Scientist: The target is the autoproteolytic subunit of bacterial translesion DNA polymerase V: MPEPHTIALDPRPIAADTIPYTIPVMLSKIAAGFPSPADDYIEGRLDLNEHLILHREATFILRISGWSMRDAGIFDGDEILVDRAIEPADGRIVVAALHGELTVKRLRRQNGVVSLVAENPDFSPIILQEGEECLIWGVVTRVLHKV

The starting design is a 66-residue minibinder: MIKKYIIYYKDAKKFLKDPKEGGFAGEAFSKKSAEKFVKKLNKSYKKFNKKHPEDKFIFKIKEEDA

Here is the predicted structure of the unmutated complex.
Amino acid sequence: MPEPHTIALDPRPIAADTIPYTIPVMLSKIAAGFPSPADDYIEGRLDLNEHLILHREATFILRISGWSMRDAGIFDGDEILVDRAIEPADGRIVVAALHGELTVKRLRRQNGVVSLVAENPDFSPIILQEGEECLIWGVVTRVLHKV
Amino acid sequence: MIKKYIIYYKDAKKFLKDPKEGGFAGEAFSKKSAEKFVKKLNKSYKKFNKKHPEDKFIFKIKEEDA
Repeated sequence: MPEPHTIALDPRPIAADTIPYTIPVMLSKIAAGFPSPADDYIEGRLDLNEHLILHREATFILRISGWSMRDAGIFDGDEILVDRAIEPADGRIVVAALHGELTVKRLRRQNGVVSLVAENPDFSPIILQEGEECLIWGVVTRVLHKV
Repeated sequence: MIKKYIIYYKDAKKFLKDPKEGGFAGEAFSKKSAEKFVKKLNKSYKKFNKKHPEDKFIFKIKEEDA
């Protein structure tokens, strides 16, 4: 069974004004729809000294399509919270703008090599080369499963 | 040994945790991609910056070893 690469869709800010971190055009299909807060959707809260970090203006919710991050607990139909103000470190799950899509991968920075790794053994790592048209858009902080 | 290109801002003070570090706004792996992204960002913030002249978002690039 072929599994599609996990992509993230329809980024929406979680705060009324996330102006500093909006990516307006690099990905021609990021629509500026304002989210309606779902009343059942309150677990976007992070507990990493969350009121001290106050990255709400940099946090977006996106829909997940695909299964290539399955072994990290990110499934088709999930939503993710992405913080665009966090500098991506080795081992973080990131959303990367690559080939016109927002793809979801684990970032590896080791021995001068940067790669984007699926959490699914059926997918090969993407080794980033100098000049690669790739932007790390943000760091995934939460996965939201609807029950 | 590739380079990374950090997109950042320093002028929007109320959004900065550390003014010395600036605000992180992205990381690219080509200078051309970083410049393209920064150009679009700065264009997108022209209206905001006109309305908020004391807290402008001006995005810049710095190069580092990846």

Where do they meet?

Colleague: The binder's second strand and the following loop lie along target R84 to P88 and G131 to I136, with binder F29 against a hydrophobic patch around target V114 and L128. The binder's helix reaches target I19 to M26. All structures and binding effects here are computed, not measured, and may be mistaken.

Scientist: In the first round, is K4I+E27L predicted to improve on the start?

Colleague: Yes, an improvement, and both replacements carry forward. Binder K4 and E27 form salt bridges with target E87 and R109 respectively, but each also sits near a like charge. I4 only grazes target R109, while L27 keeps the packing and backbone hydrogen bond with target I136. Uncharged side chains may suit this mixed-charge surface better.

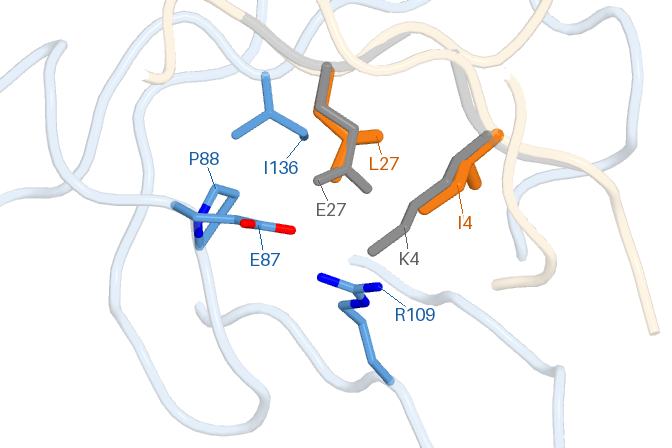
E27L and K4I near target E87, R109 and I136, with old side chains gray, new ones orange and target residues blue. Dashes in these pictures mark polar contacts in a single prediction; the text follows the consensus of the predictions, so the two can differ.

Scientist: Would you expect L27Q+S30P to help engagement?

Colleague: No, it should hinder it. No reliable pose emerges, so the reasons are inferred. Glutamine puts a polar group where leucine meets target I136, and proline may strain the binder loop beside target G131.

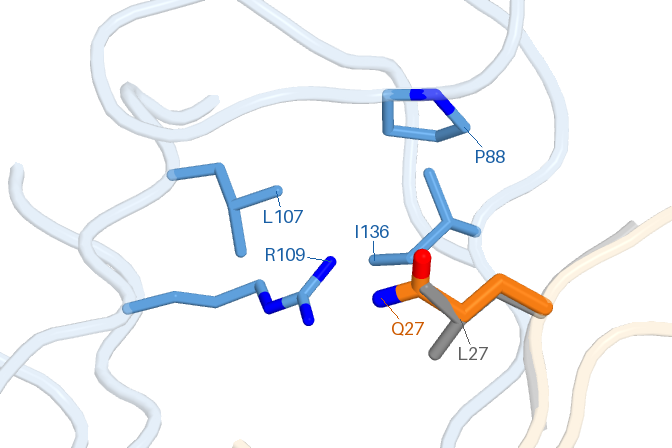
L27Q near target P88, L107, R109 and I136.

Scientist: Choose a label for S30E+F37W: beneficial, detrimental or neutral.

Colleague: Detrimental, as predicted. Binder E30 still touches target G131, and W37 keeps target P24 and L135 but loses T22. Binder I2 and K3 stop packing against target E130, and binder F29 loses its backbone bond to G131. The larger side chains may disturb the fit along that target loop.

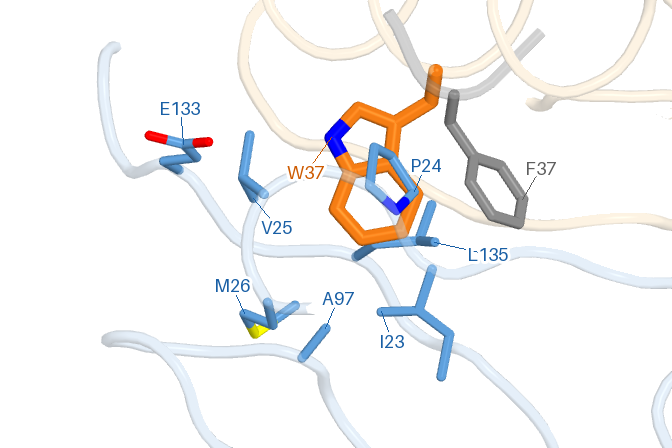
F37W near target P24, V25 and L135.

Scientist: Is Y9I+S30Y+F37L+F57W neutral for binding?

Colleague: No, it is predicted to be detrimental. Binder L37 keeps target L135 but gives up T22 and P24, binder Y30 stays on target G131, and binder I9 has no steady partner. The pose shifts: binder position 57 moves from target I19 to E57 and A58, and the helix loses packing against target V25 and I19. No single replacement can be blamed.

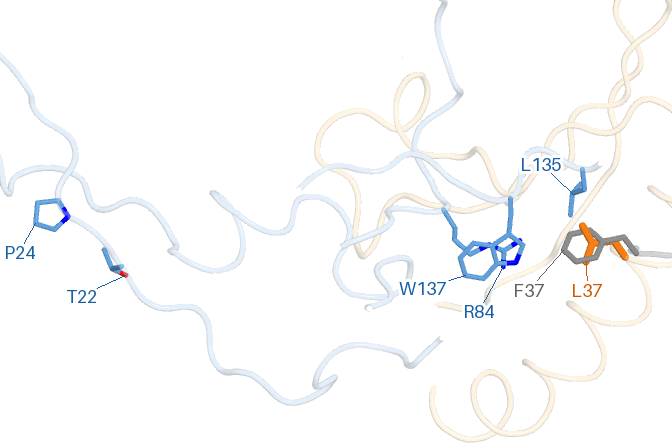
F37L near target T22, P24, R84 and L135.

Scientist: What's the likely effect of L27K+K36R?

Colleague: Likely a large loss in binding, with no dependable pose. Binder K36 only brushes target V25, whereas L27 rests on target I136. Lysine at 27 would bring positive charge near target R109, a plausible cause that this pair cannot isolate.

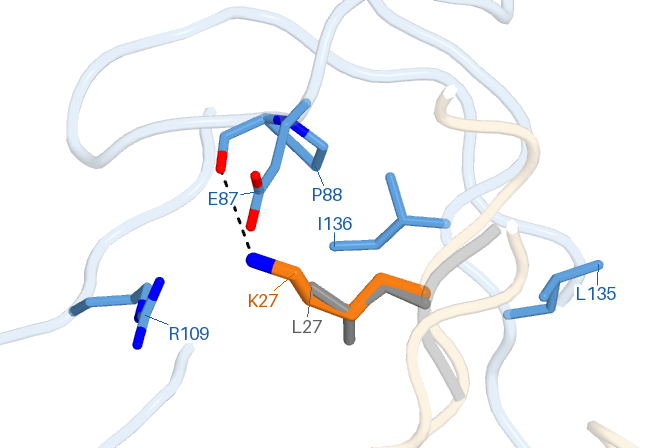
L27K near target E87, R109 and I136.

Scientist: Would swapping the best design so far for K3G+F24R+F29I+Y45W improve our hit?

Colleague: No, the prediction is a major setback, and the binder's placement becomes uncertain. Several supports change at once: binder K3 bonds to target E130, F24 covers target A85 to P88, F29 occupies the hydrophobic patch, and Y45 lies on target I19 and P20. Disturbing any of them could contribute.

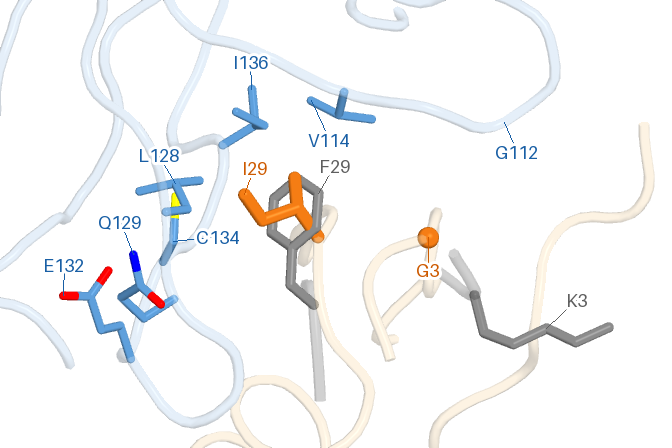
F29I and K3G near target V114, L128 and I136.

Scientist: Is I7Y+A25Q+G26N+S44T predicted to be an improvement?

Colleague: No, a big step backward, without a trustworthy pose. Binder A25 makes a backbone hydrogen bond to target R84, and G26 skims target I136, so larger residues might crowd this strand. Binder I7, near target L135, and S44, hydrogen-bonded to target T22, could also matter.

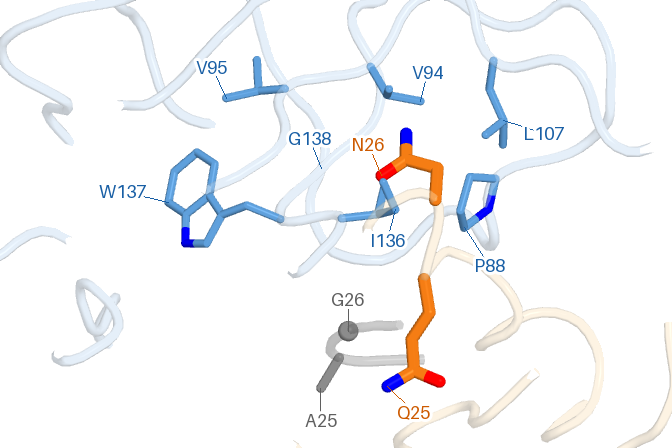
A25Q and G26N near target P88, I136 and W137, with the variant laid onto the earlier design's pose.

Scientist: Should I2H+S44N help the binder engage?

Colleague: No, it should hinder engagement. With no clear pose, the new contacts are unknown. Histidine may fit target V114 and E130 less well than the nonpolar I2, and asparagine may not reproduce the helix's hydrogen bond to target T22.

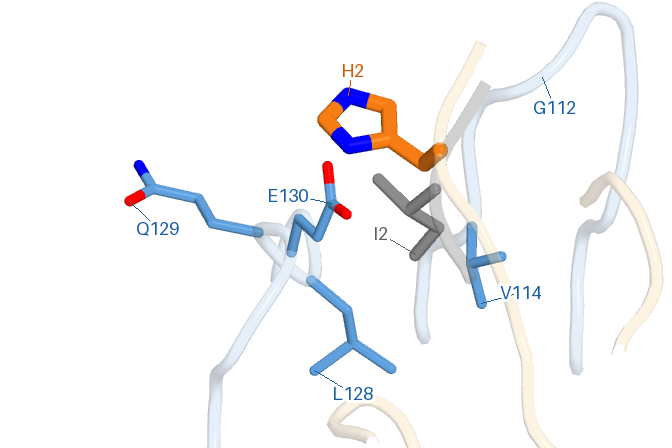
I2H near target V114, L128 and E130.

Scientist: Which label fits F29S+K40E?

Colleague: Detrimental, by prediction. Binder S29 keeps target L128 and hydrogen-bonds to the backbone of E132, but loses packing against V114, C134 and I136. On the helix, E40 touches target P24 and V25, and its hydrogen bond moves from target I23 to V25. Binder I2 and K3 also lose packing on target E130. Polar contacts seem a poor substitute for covering the hydrophobic patch.

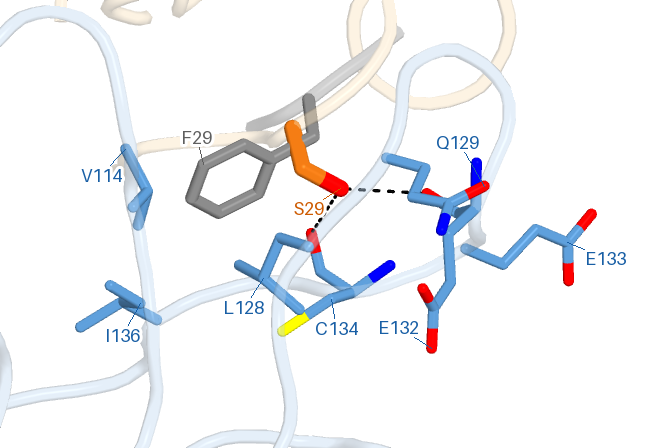
F29S near target V114, L128, E132 and C134.

Scientist: Is A25M+F29W+S30A+F57R a neutral change?

Colleague: No, it is computed to be strongly detrimental, and no convincing pose remains. Methionine may crowd the strand near target R84, and tryptophan may be too large for the patch. Binder S30 on target G131 and F57 on target I19 change too, so the cause stays open.

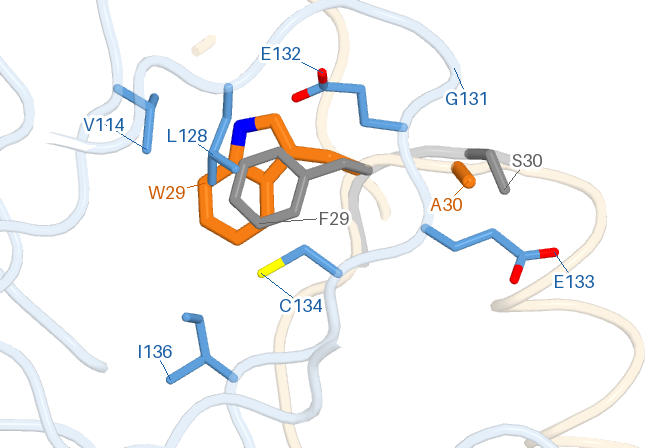
F29W and S30A near target V114, L128 and G131.

Scientist: What is K3N+I4Y+F15Y+F29V likely to do?

Colleague: Likely a large loss in binding. Beforehand, binder K3 holds target E130, I4 grazes target R109, F15 touches target E57, and F29 covers the patch. Valine offers less surface than phenylalanine, but the variant cannot be placed reliably, so contacts don't settle the reason.

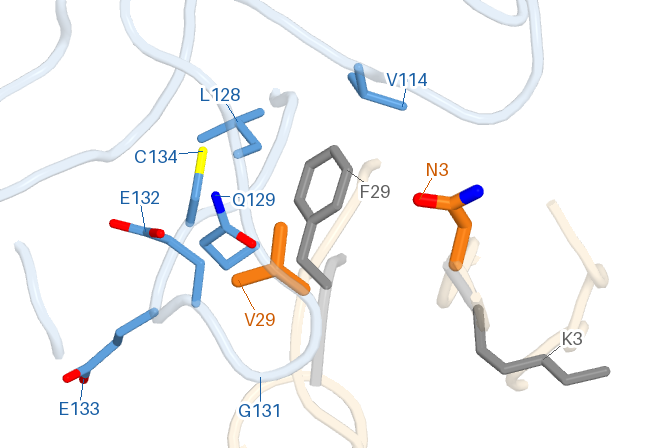
F29V and K3N near target V114, L128 and E132, with the variant laid onto the earlier design's pose.

Scientist: Would adding F24H to the best design so far, still K4I+E27L, improve our hit?

Colleague: Yes, a predicted improvement, and it is kept. Both rings lie against target A85, I86, E87 and P88, while binder E64 no longer sits near the like-charged E87. A smaller, polar ring may suit this acidic loop, though the unchanged packing partners explain little.

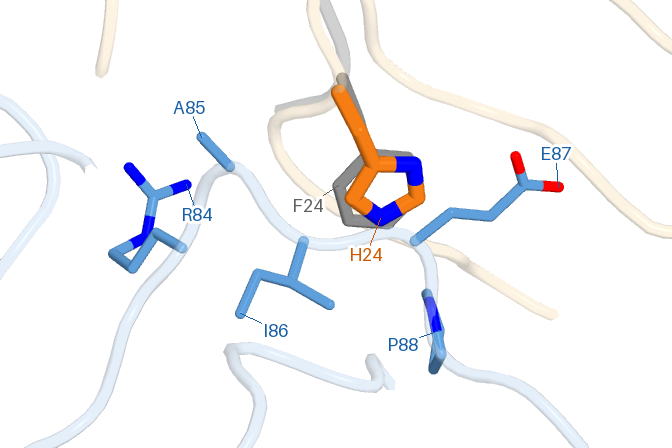
F24H beside target R84 to P88.

Scientist: Is M1S+A28L predicted to improve on that?

Colleague: Yes, an improvement, and both carry forward. Binder A28 scarcely reaches target C134 and L135, whereas L28 packs against target L27 and L135, plausibly burying more hydrophobic surface. Binder S1 touches target G112 more lightly than methionine, and binder I2 gains a backbone bond there. Backbone bonds from binder A25 to target R84 and binder F29 to target C134 are lost.

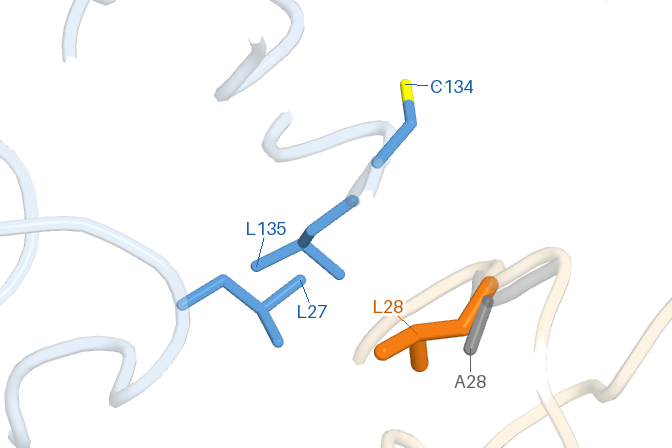
A28L near target L27, C134 and L135, with the old binder laid onto the new pose.

Scientist: Would you expect H24F+F29Y to help?

Colleague: No, it should hinder engagement severely, leaving no credible pose. H24F undoes the earlier gain beside target E87, and tyrosine adds a hydroxyl that may be hard to accommodate among target V114, L128 and I136.

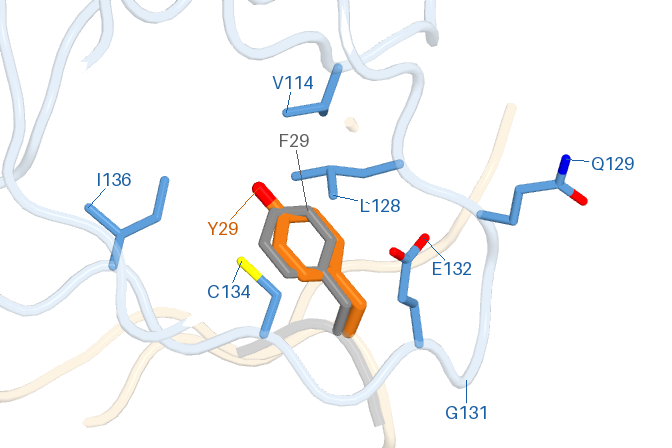
F29Y near target V114, L128 and I136.

Scientist: How would you label I2M+E21K+F29V+F37Y?

Colleague: Beneficial, in the prediction, and all four stay. Binder V29 keeps target V114 and L128, exchanging C134 and I136 for E132. Binder M2 loses the backbone bond to target G112 but extends to L128 and Q129, perhaps complementing the smaller valine, which earlier appears in a losing combination. Binder Y37 leaves target V25, keeps L135 and hydrogen-bonds to R84. Binder K21 has no steady contact. Elsewhere, binder H24 gains hydrogen bonds to target A85, while binder K3 releases target E130. The credit belongs to the set.

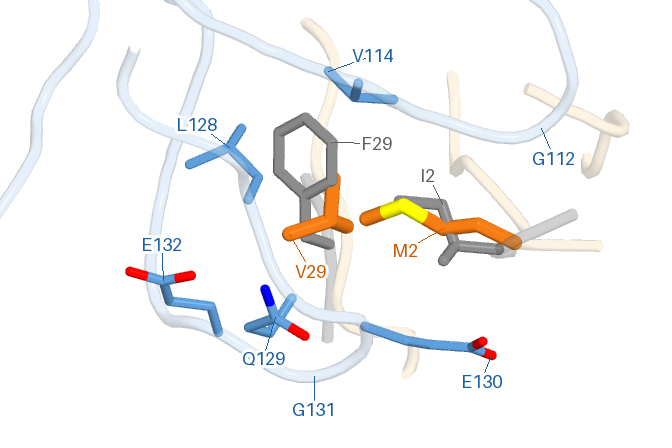
F29V and I2M near target V114, L128, Q129 and E130.

Scientist: Is H24F+E54D neutral for binding?

Colleague: No, it is predicted to be detrimental. Binder F24 covers target A85 to P88 but lacks histidine's hydrogen bonds to A85. Bonds from binder K17, A25 and S33 to target H55, R84 and E133 also disappear. Binder position 54 makes no steady contact either way, so H24F is the likelier cause.

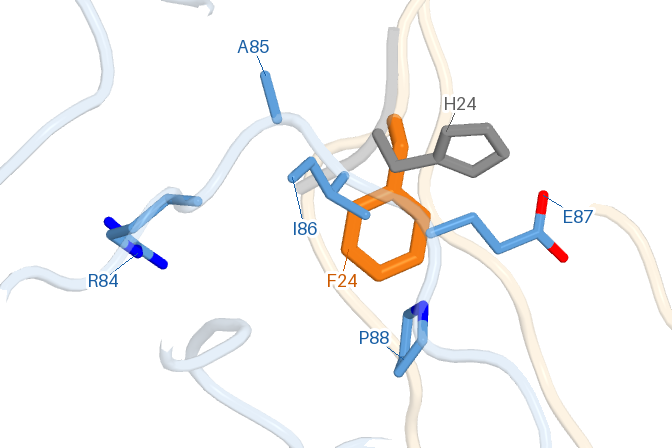
H24F beside target R84 to P88.

Scientist: Which design is best overall?

Colleague: The one carrying M1S+I2M+K4I+E21K+F24H+E27L+A28L+F29V+F37Y, predicted to be far better than the start, with a confidently modelled interface: SMKIYIIYYKDAKKFLKDPKKGGHAGLLVSKKSAEKYVKKLNKSYKKFNKKHPEDKFIFKIKEEDA

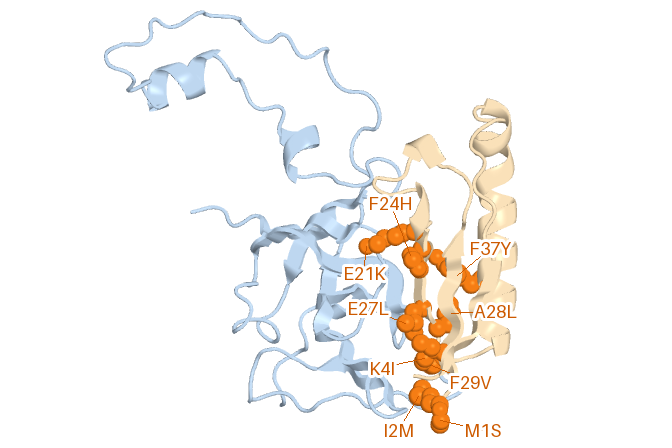
The final complex, with the target pale blue, the binder pale orange and side chains that differ from the start as orange spheres.

Scientist: What does this target want from a binder?

Colleague: The predictions favor an interface centered on binder positions 24 to 29, with backbone hydrogen bonds to target R84, A85, I136 and G131. Histidine over phenylalanine at 24 is the only preference isolated by a single replacement. The combinations favor leucines at 27 and 28 against target I136 and L135, nonpolar residues at 2 and 29 sharing target V114 and L128, and tyrosine at 37 reaching target R84.

With the caution that these also come in combinations, the predictions argue against charged or polar residues at binder position 27, larger side chains at 25 and 26, replacing S30, and serine, tyrosine or tryptophan at 29. Valine there is favored only in the company of M2, K21 and Y37 on the later design, so judge that position together with its surroundings.